Design review of a minibinder against glutaredoxin

The target is glutaredoxin, a small thiol-disulfide redox protein, and the binder is a helical miniprotein of 92 residues.

Target sequence: MAKITLYTTDFCPYCVRAKQLLEKRELAFEEINLARDPDGRAKLVELTGMMTFPQILVGSQPLGGYDQLAAADRSGELSALLATA

Starting binder sequence: SKFRRMRRDAREILKKNKKYFSDEEVEELMDKLSDEELLDGLVQFLLHHGVKSEEAAELLAANAGYAFKKMSPKEQEEFLEYMREGYEIAKQ

In silico complex, binder last:
């Protein structure tokens, strides 16, 4: 099973939504909170090209933010990514 | 200052929308968030909704009243829901 990593900040309604989706699907994830880590935020932007939270990785593959997670869940792409990562 | 204007504008937006917030809830939210937390939350919303840089989002957040008036009704509703969800986080 591929590892899901969720990058978060503190005041983050979209992060709560992402966690709720993953929990509803019974998918384990590692949460990395970057609220007080500006270097970590900069490295994440370099890796993904996104400045928003949350950001979700499946294995080493950036999935995007909450909207992309929700879309991947609805389409079945999330299950496919977990099967191949 | 930009933080004072940001907070004034945010209070006005939320207090005018009684469907989402009572006046007491707005003041509780403003009390619980630091300037930096409120700014970050507004910036994040703006970046999610098409603003292309953190710098542009910070300028809009500092002028939140103007930014809100430019939103479509759907975006305004999404903003109010976002702030309501943020209030639930802040209560904890």
């Amino acid at each position: 099973m591929a590892k899901i990593t969720l990058y978060t900040t503190d005041f983050c309604p979209y992060c709560v939504r992402a966690k709720q989706l993953l929990e509803k699907r019974e998918l384990a994830f590692e949460e990395i909170n970057l609220a007080r880590d500006p270097d970590g935020r900069a490295k994440l932007v370099e890796l993904t090209g996104m400045m928003t939270f949350p950001q979700i990785l499946v294995g080493s593959q950036p999935l995007g933010g909450y909207d992309q997670l929700a879309a991947a869940d609805r389409s079945g792409e999330l299950s496919a990514l977990l099967a191949t990562a | 200052s930009k933080f004072r204007r940001m907070r004034r504008d945010a209070r006005e937006i939320l207090k005018k929308n009684k469907k989402y917030f009572s006046d007491e809830e707005v003041e509780e939210l403003m009390d619980k968030l630091s300037d930096e937390e409120l700014l970050d939350g507004l910036v994040q919303f703006l970046l999610h909704h098409g603003v292309k840089s953190e710098e542009a989002a910070e300028l809009l957040a500092a002028n939140a009243g103007y930014a809100f008036k430019k939103m479509s009704p759907k975006e305004q509703e999404e903003f109010l829901e976002y702030m309501r969800e943020g209030y639930e986080i802040a209560k904890q």

The site on the target spans the loop from T9 to C12, the helical residues P13, Y14, V16, R17 and R41, and a second loop from M51 to F53. The binder meets it mainly with helices 3 and 6. The structures and binding effects described here are plausible, but all are computed predictions rather than measurements. Each variant mutates the binder and is compared with the parent sequence, meaning the best design up to that point.

1. E85→W replaces a helix 6 glutamate that rests on target P13 and forms a salt bridge with target R17. The variant ranks worse. Tryptophan lies against target P13, Y14 and R17, but the broader contact apparently does not repay the loss of the charge pair.

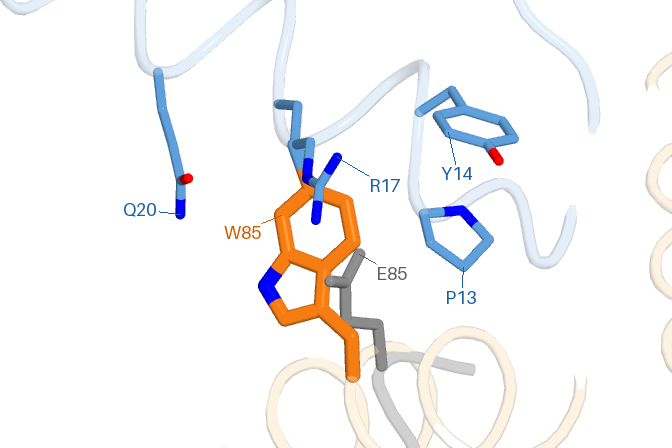
E85→W beside target P13, Y14 and R17, with the old side chain gray, the new one orange and target residues blue. Dashes in these pictures mark polar contacts in a single prediction; a bond that most other predictions lack is treated as absent in the text.

2. G86→W puts a large ring on helix 6, where glycine only grazes target F11 and P13. This is predicted to destabilize the complex. The ring contacts both residues, and binder E37 is no longer near the like charge of target D10, yet tryptophan may simply be too bulky here.

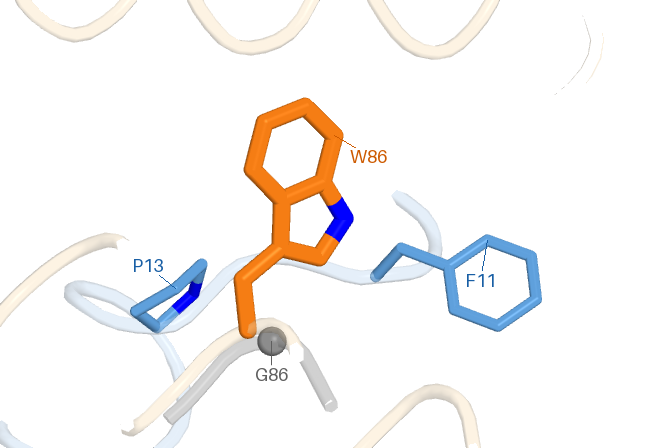
G86→W with target F11 and P13.

3. G41→V changes a helix 3 glycine at the fringe of target F11. The variant ranks better and becomes the parent sequence. Valine itself still hardly reaches the target, but binder E37 now meets target F11, and binder I89 adds target F11 and C12. The benefit may be indirect, through a firmer or better-seated helix.

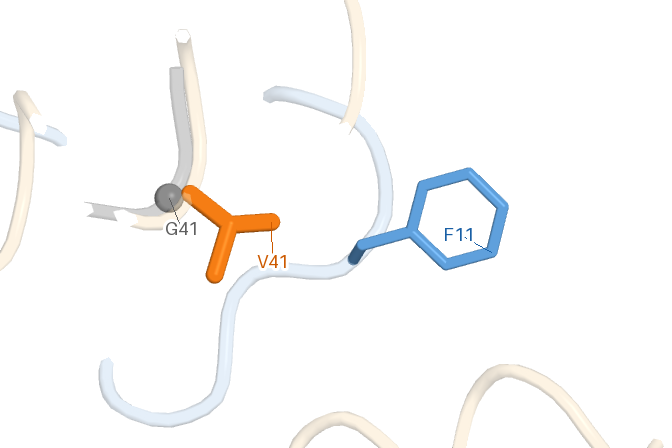
G41→V near target F11.

4. Q44→F and Y82→W come together. In helix 3, Q44 hydrogen-bonds to the backbone of target M51 and F53 and leans on target T52, while Y82 in helix 6 covers target P13 and Y14. The predicted loss is large. No reliable bound arrangement emerges. Phenylalanine cannot make glutamine's hydrogen bonds, a plausible cause, though the two mutations are not separated.

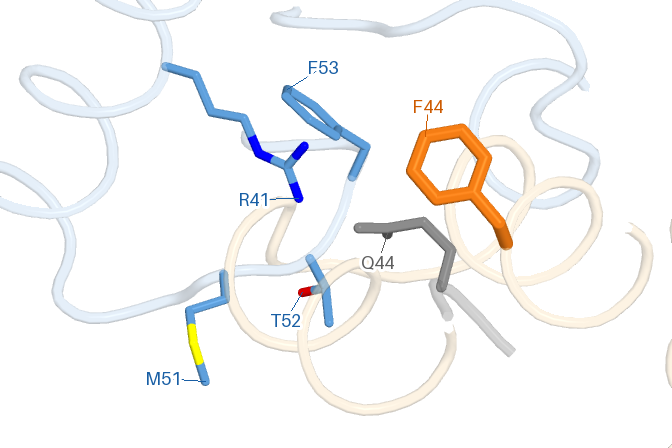
Q44→F, laid onto the earlier design's pose, with target M51, T52 and F53.

5. E85→P again changes the glutamate that contacts target P13 and pairs with target R17. It is expected to hurt badly. Proline keeps only a marginal contact with target P13 and forms no salt bridge. Having no backbone NH, it probably disturbs helix 6 as well.

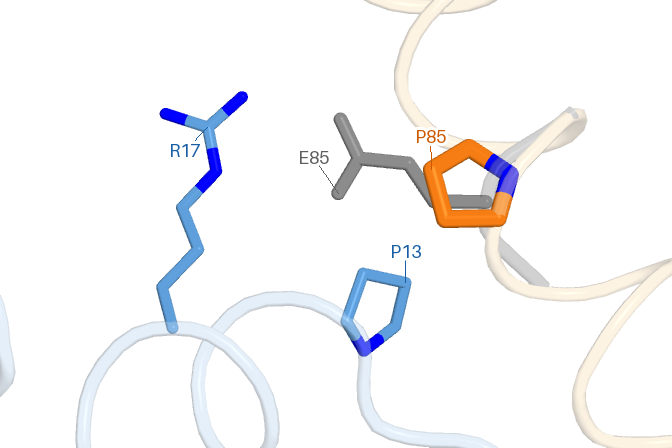
E85→P with target P13 and R17.

6. I89→V trims one carbon from a helix 6 side chain that spans target F11, C12, P13 and V16. The variant ranks far worse. Valine retains only target F11, and the salt bridge from binder D40 to target R41 also disappears. Isoleucine's extra reach seems to help seat the wider interface.

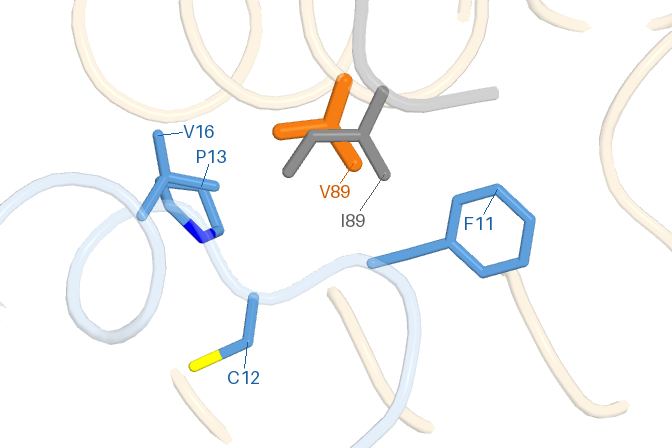
I89→V among target F11, C12, P13 and V16.

7. E54→L alters a helix 4 residue that skims target M51, and P73→K alters a helix 6 residue with no lasting target contact. The pair is predicted to stabilize the complex, and both mutations enter the parent sequence. Neither position gains contacts, but binder D40 acquires a hydrogen bond to target T9. An effect through the binder's fold is possible, and neither mutation can be credited alone.

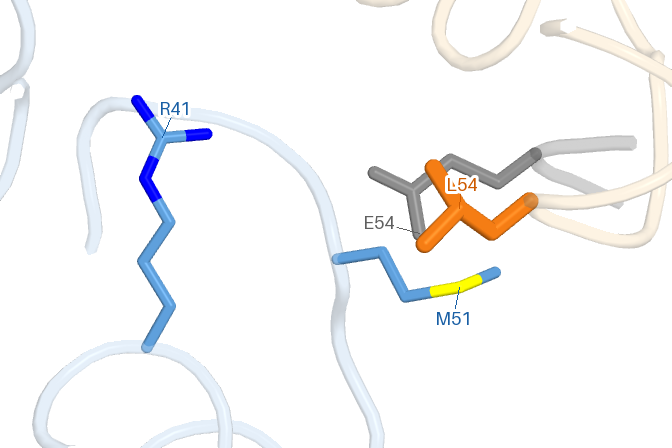
E54→L with target R41 and M51.

8. I89→N puts a polar amide in place of the hydrocarbon lying across target F11, C12, P13 and V16. A large predicted loss follows, and the binder can no longer be placed with confidence. Taken with the valine result, this suggests that the patch needs both nonpolar character and sufficient length.

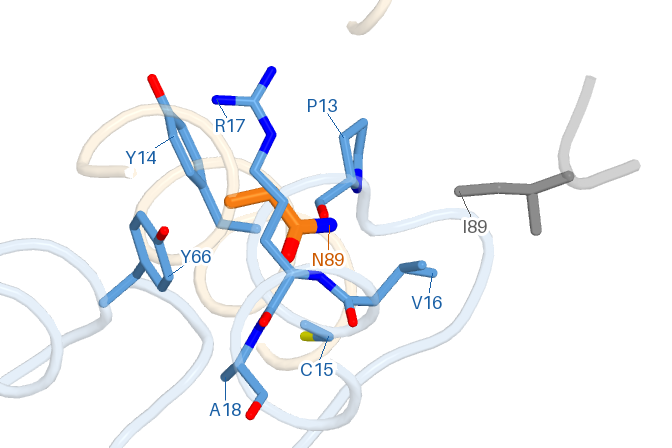
I89→N, overlaid on the earlier design's pose, near target P13, Y14, V16 and R17.

9. D40→S changes the helix 3 aspartate that hydrogen-bonds to target T9 and forms a salt bridge with target R41. This is predicted to destabilize the complex severely, leaving its geometry uncertain. Serine is shorter and neutral, so it probably cannot serve both partners as the carboxylate does.

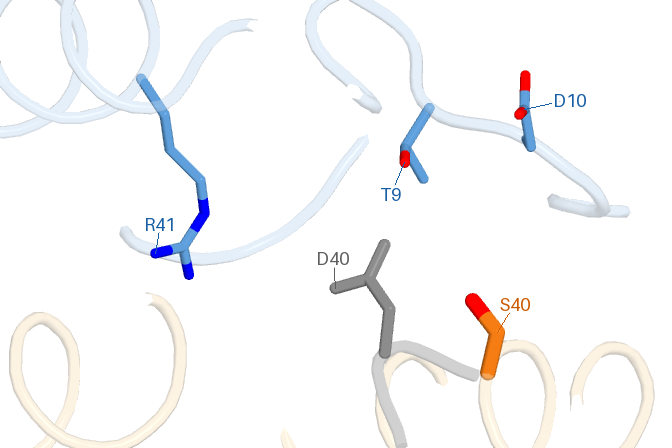
D40→S with target T9, D10 and R41.

10. Y82→T removes the aromatic ring that sits on target P13 in the current parent sequence. The variant ranks far worse. Threonine scarcely reaches that proline, and binder I89 loses target C12. Aromatic faces stack well on proline rings, an interaction a short, branched side chain is unlikely to replace.

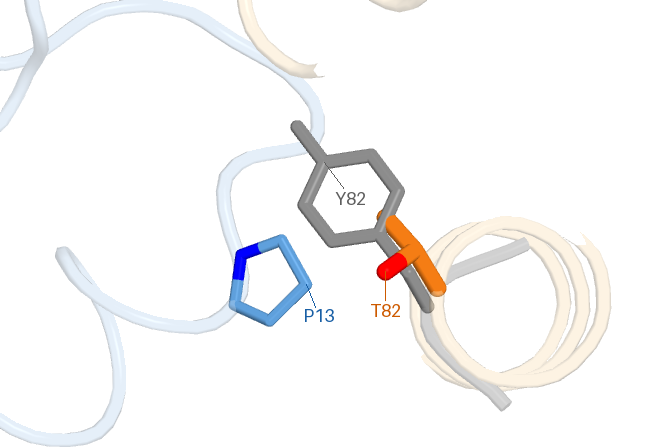
Y82→T beside target P13.

11. Y82→W and A90→F enlarge two helix 6 residues that touch target P13 and F11, respectively. Together they are expected to hurt. Each keeps its partner, but binder E37 loses target F11, and binder I89 loses target F11 and C12. The added bulk may displace these neighbors, although which ring is responsible remains open.

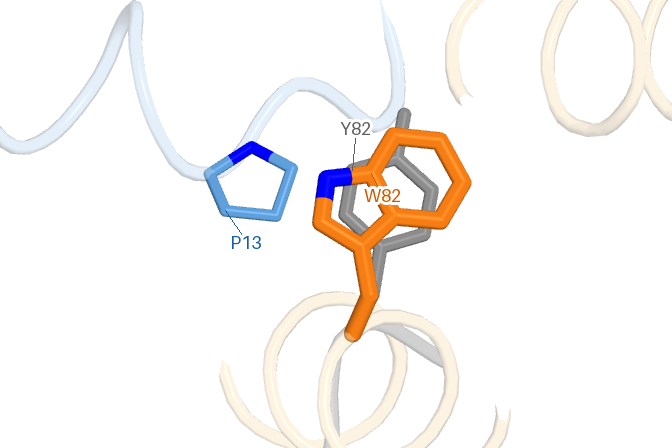
Y82→W beside target P13.

12. H48→Q replaces a helix 3 histidine that nestles against target Y14 and T52 and hydrogen-bonds to the backbone of target F53. The result is a predicted loss. Glutamine preserves all these interactions, and binder L47 even adds target T52, so the contacts do not explain the outcome.

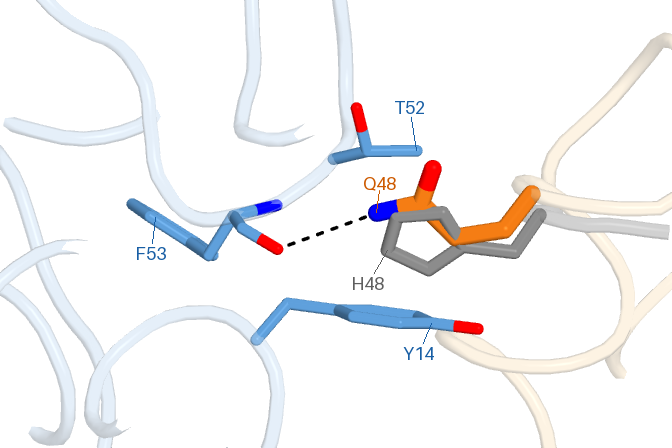
H48→Q with target Y14, T52 and F53.

13. G86→V returns to the glycine that grazes target F11 and P13. It brings a predicted gain and is carried into the parent sequence. Valine settles against target P13. Given the tryptophan result, the likely explanation is a small gap that a compact nonpolar group fills without crowding.

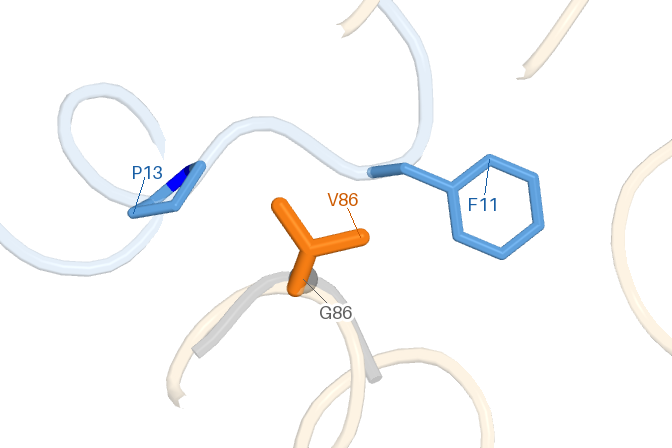
G86→V with target F11 and P13.

14. S53→F places a ring in a binder loop, where serine just brushes target M51. The variant ranks worse. Phenylalanine makes fuller contact with the methionine, so the interface offers no clear reason. The loop may prefer a small polar residue.

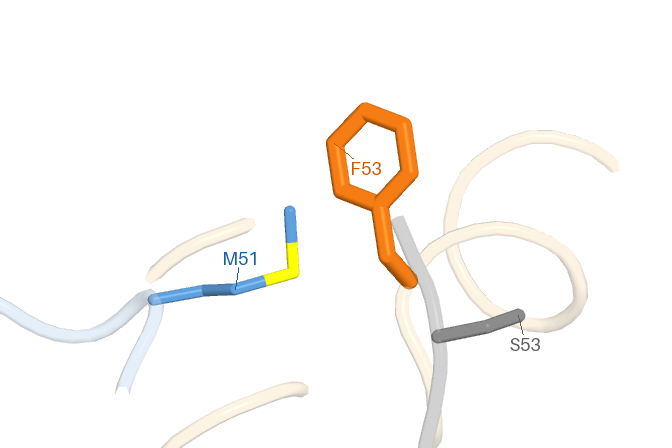
Binder S53→F next to target M51.

15. Q44→V is combined with K52→D. Binder Q44 bonds to the backbone of target M51 and F53 and lies against target T52 and F53, while the binder's loop residue K52 only skims target M51. The pair is expected to hurt greatly. The binder shifts, with valine now on target P13 and Y14, aspartate lacking a steady partner, and binder I89 parted from target C12. Lost backbone hydrogen bonds would fit both this variant and variant 4, though neither isolates Q44.

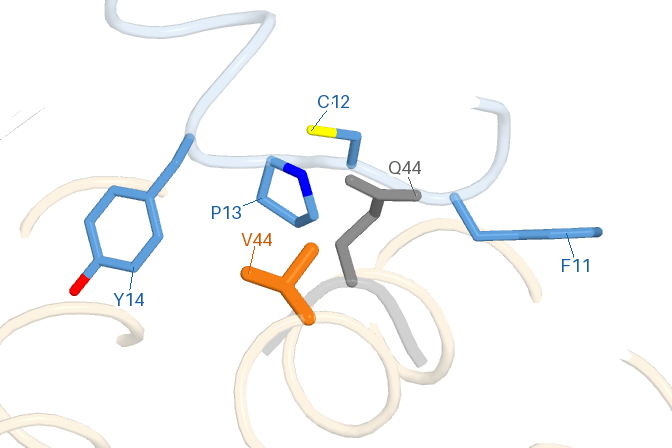
Q44→V, with the old binder laid onto the new pose, near target F11, C12, P13 and Y14.

16. L33→E and S53→M alter two binder loop residues, the first resting on target F11 and the second at the edge of target M51. The variant ranks far worse and has no dependable docking geometry. Putting a charge against the phenyl ring is a likely cost, but the methionine may contribute too.

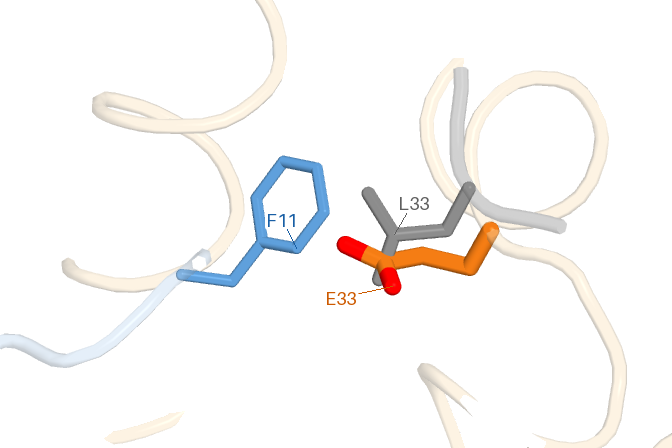
L33→E beside target F11.

17. V86→E and A90→Y replace small helix 6 residues that contact target P13 and F11, respectively. They are predicted to destabilize the complex strongly. Glutamate lies against target F11 and P13, while tyrosine finds no consistent contact. A carboxylate on this nonpolar surface probably sheds water without compensation, and the tyrosine may not fit where alanine does.

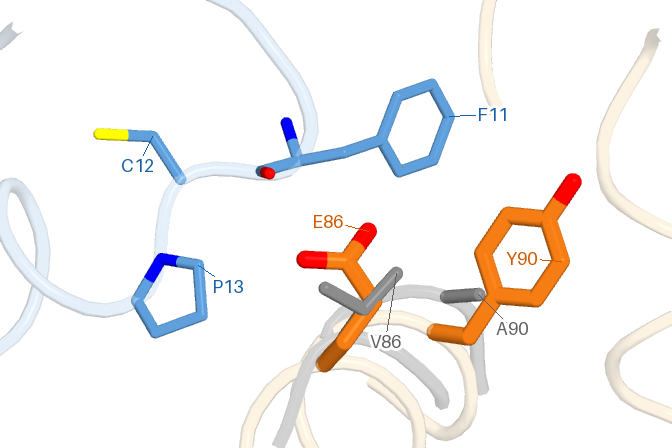
V86→E and A90→Y with target F11, C12 and P13.

18. L47→E swaps the helix 3 leucine lying on target M51 for an acid of similar size. The predicted loss is large. Glutamate still touches the methionine, which points to chemistry as the cause: a nonpolar thioether side chain offers little to a charged group.

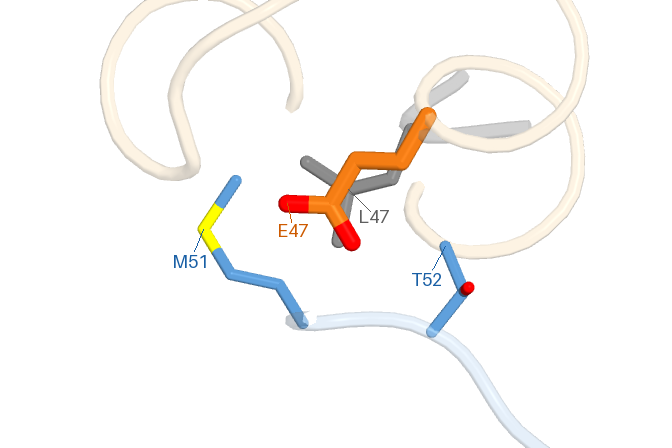
L47→E with target M51 and T52.

19. V41→I and L42→F enlarge adjacent helix 3 residues, the first in marginal contact with target F11 and the second without a regular target partner. The ranking is essentially unchanged, and the parent sequence is retained. Isoleucine now reaches target F11 properly, while binder F42 stays off the interface. Either the added contact is worth little or the two mutations offset each other.

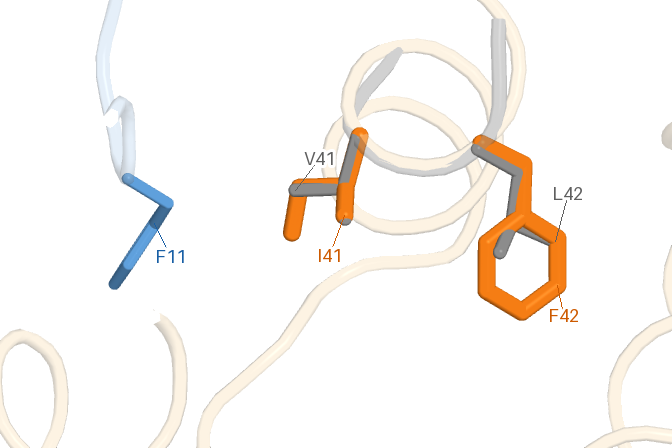
V41→I and L42→F near target F11.

The best design is variant 13, which carries G41→V, E54→L, P73→K and G86→V. It ranks far better than the starting binder, and its interface is predicted with confidence.

Final binder sequence: SKFRRMRRDAREILKKNKKYFSDEEVEELMDKLSDEELLDVLVQFLLHHGVKSLEAAELLAANAGYAFKKMSKKEQEEFLEYMREVYEIAKQ

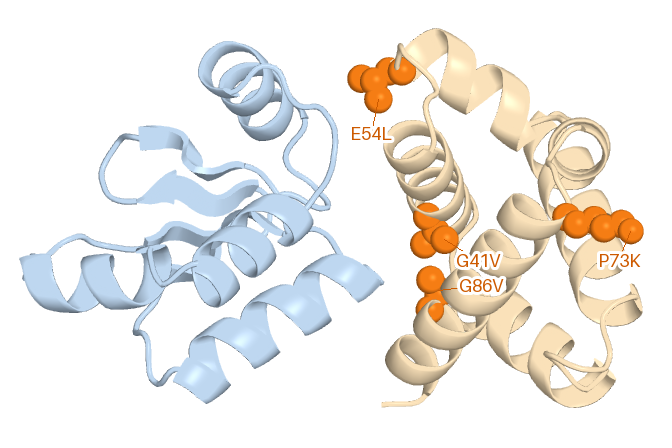
The whole final complex, with the target pale blue, the binder pale orange and side chains that differ from the start as orange spheres.

The predictions favor a closely fitted nonpolar cover for target F11, C12, P13 and V16. On the binder, this means isoleucine at 89, tyrosine at 82 and a compact valine at 86, with L33 and A90 bordering target F11. Valine at binder position 41 seems to help indirectly, as does the pairing of L54 with K73. Target M51 is better served by leucine than by an acid at binder position 47.

The predictions also favor keeping the polar anchors: binder D40 for target T9 and R41, binder E85 for target R17, and binder Q44 and H48 for the backbone of the target's M51 to F53 loop. The evidence for binder L33, Q44 and A90 comes only from paired mutations. The changes to avoid are charges against the nonpolar patches, shorter side chains at binder positions 40, 82 and 89, proline at 85, and large rings at 53, 85, 86 and probably 90, even where they add contact.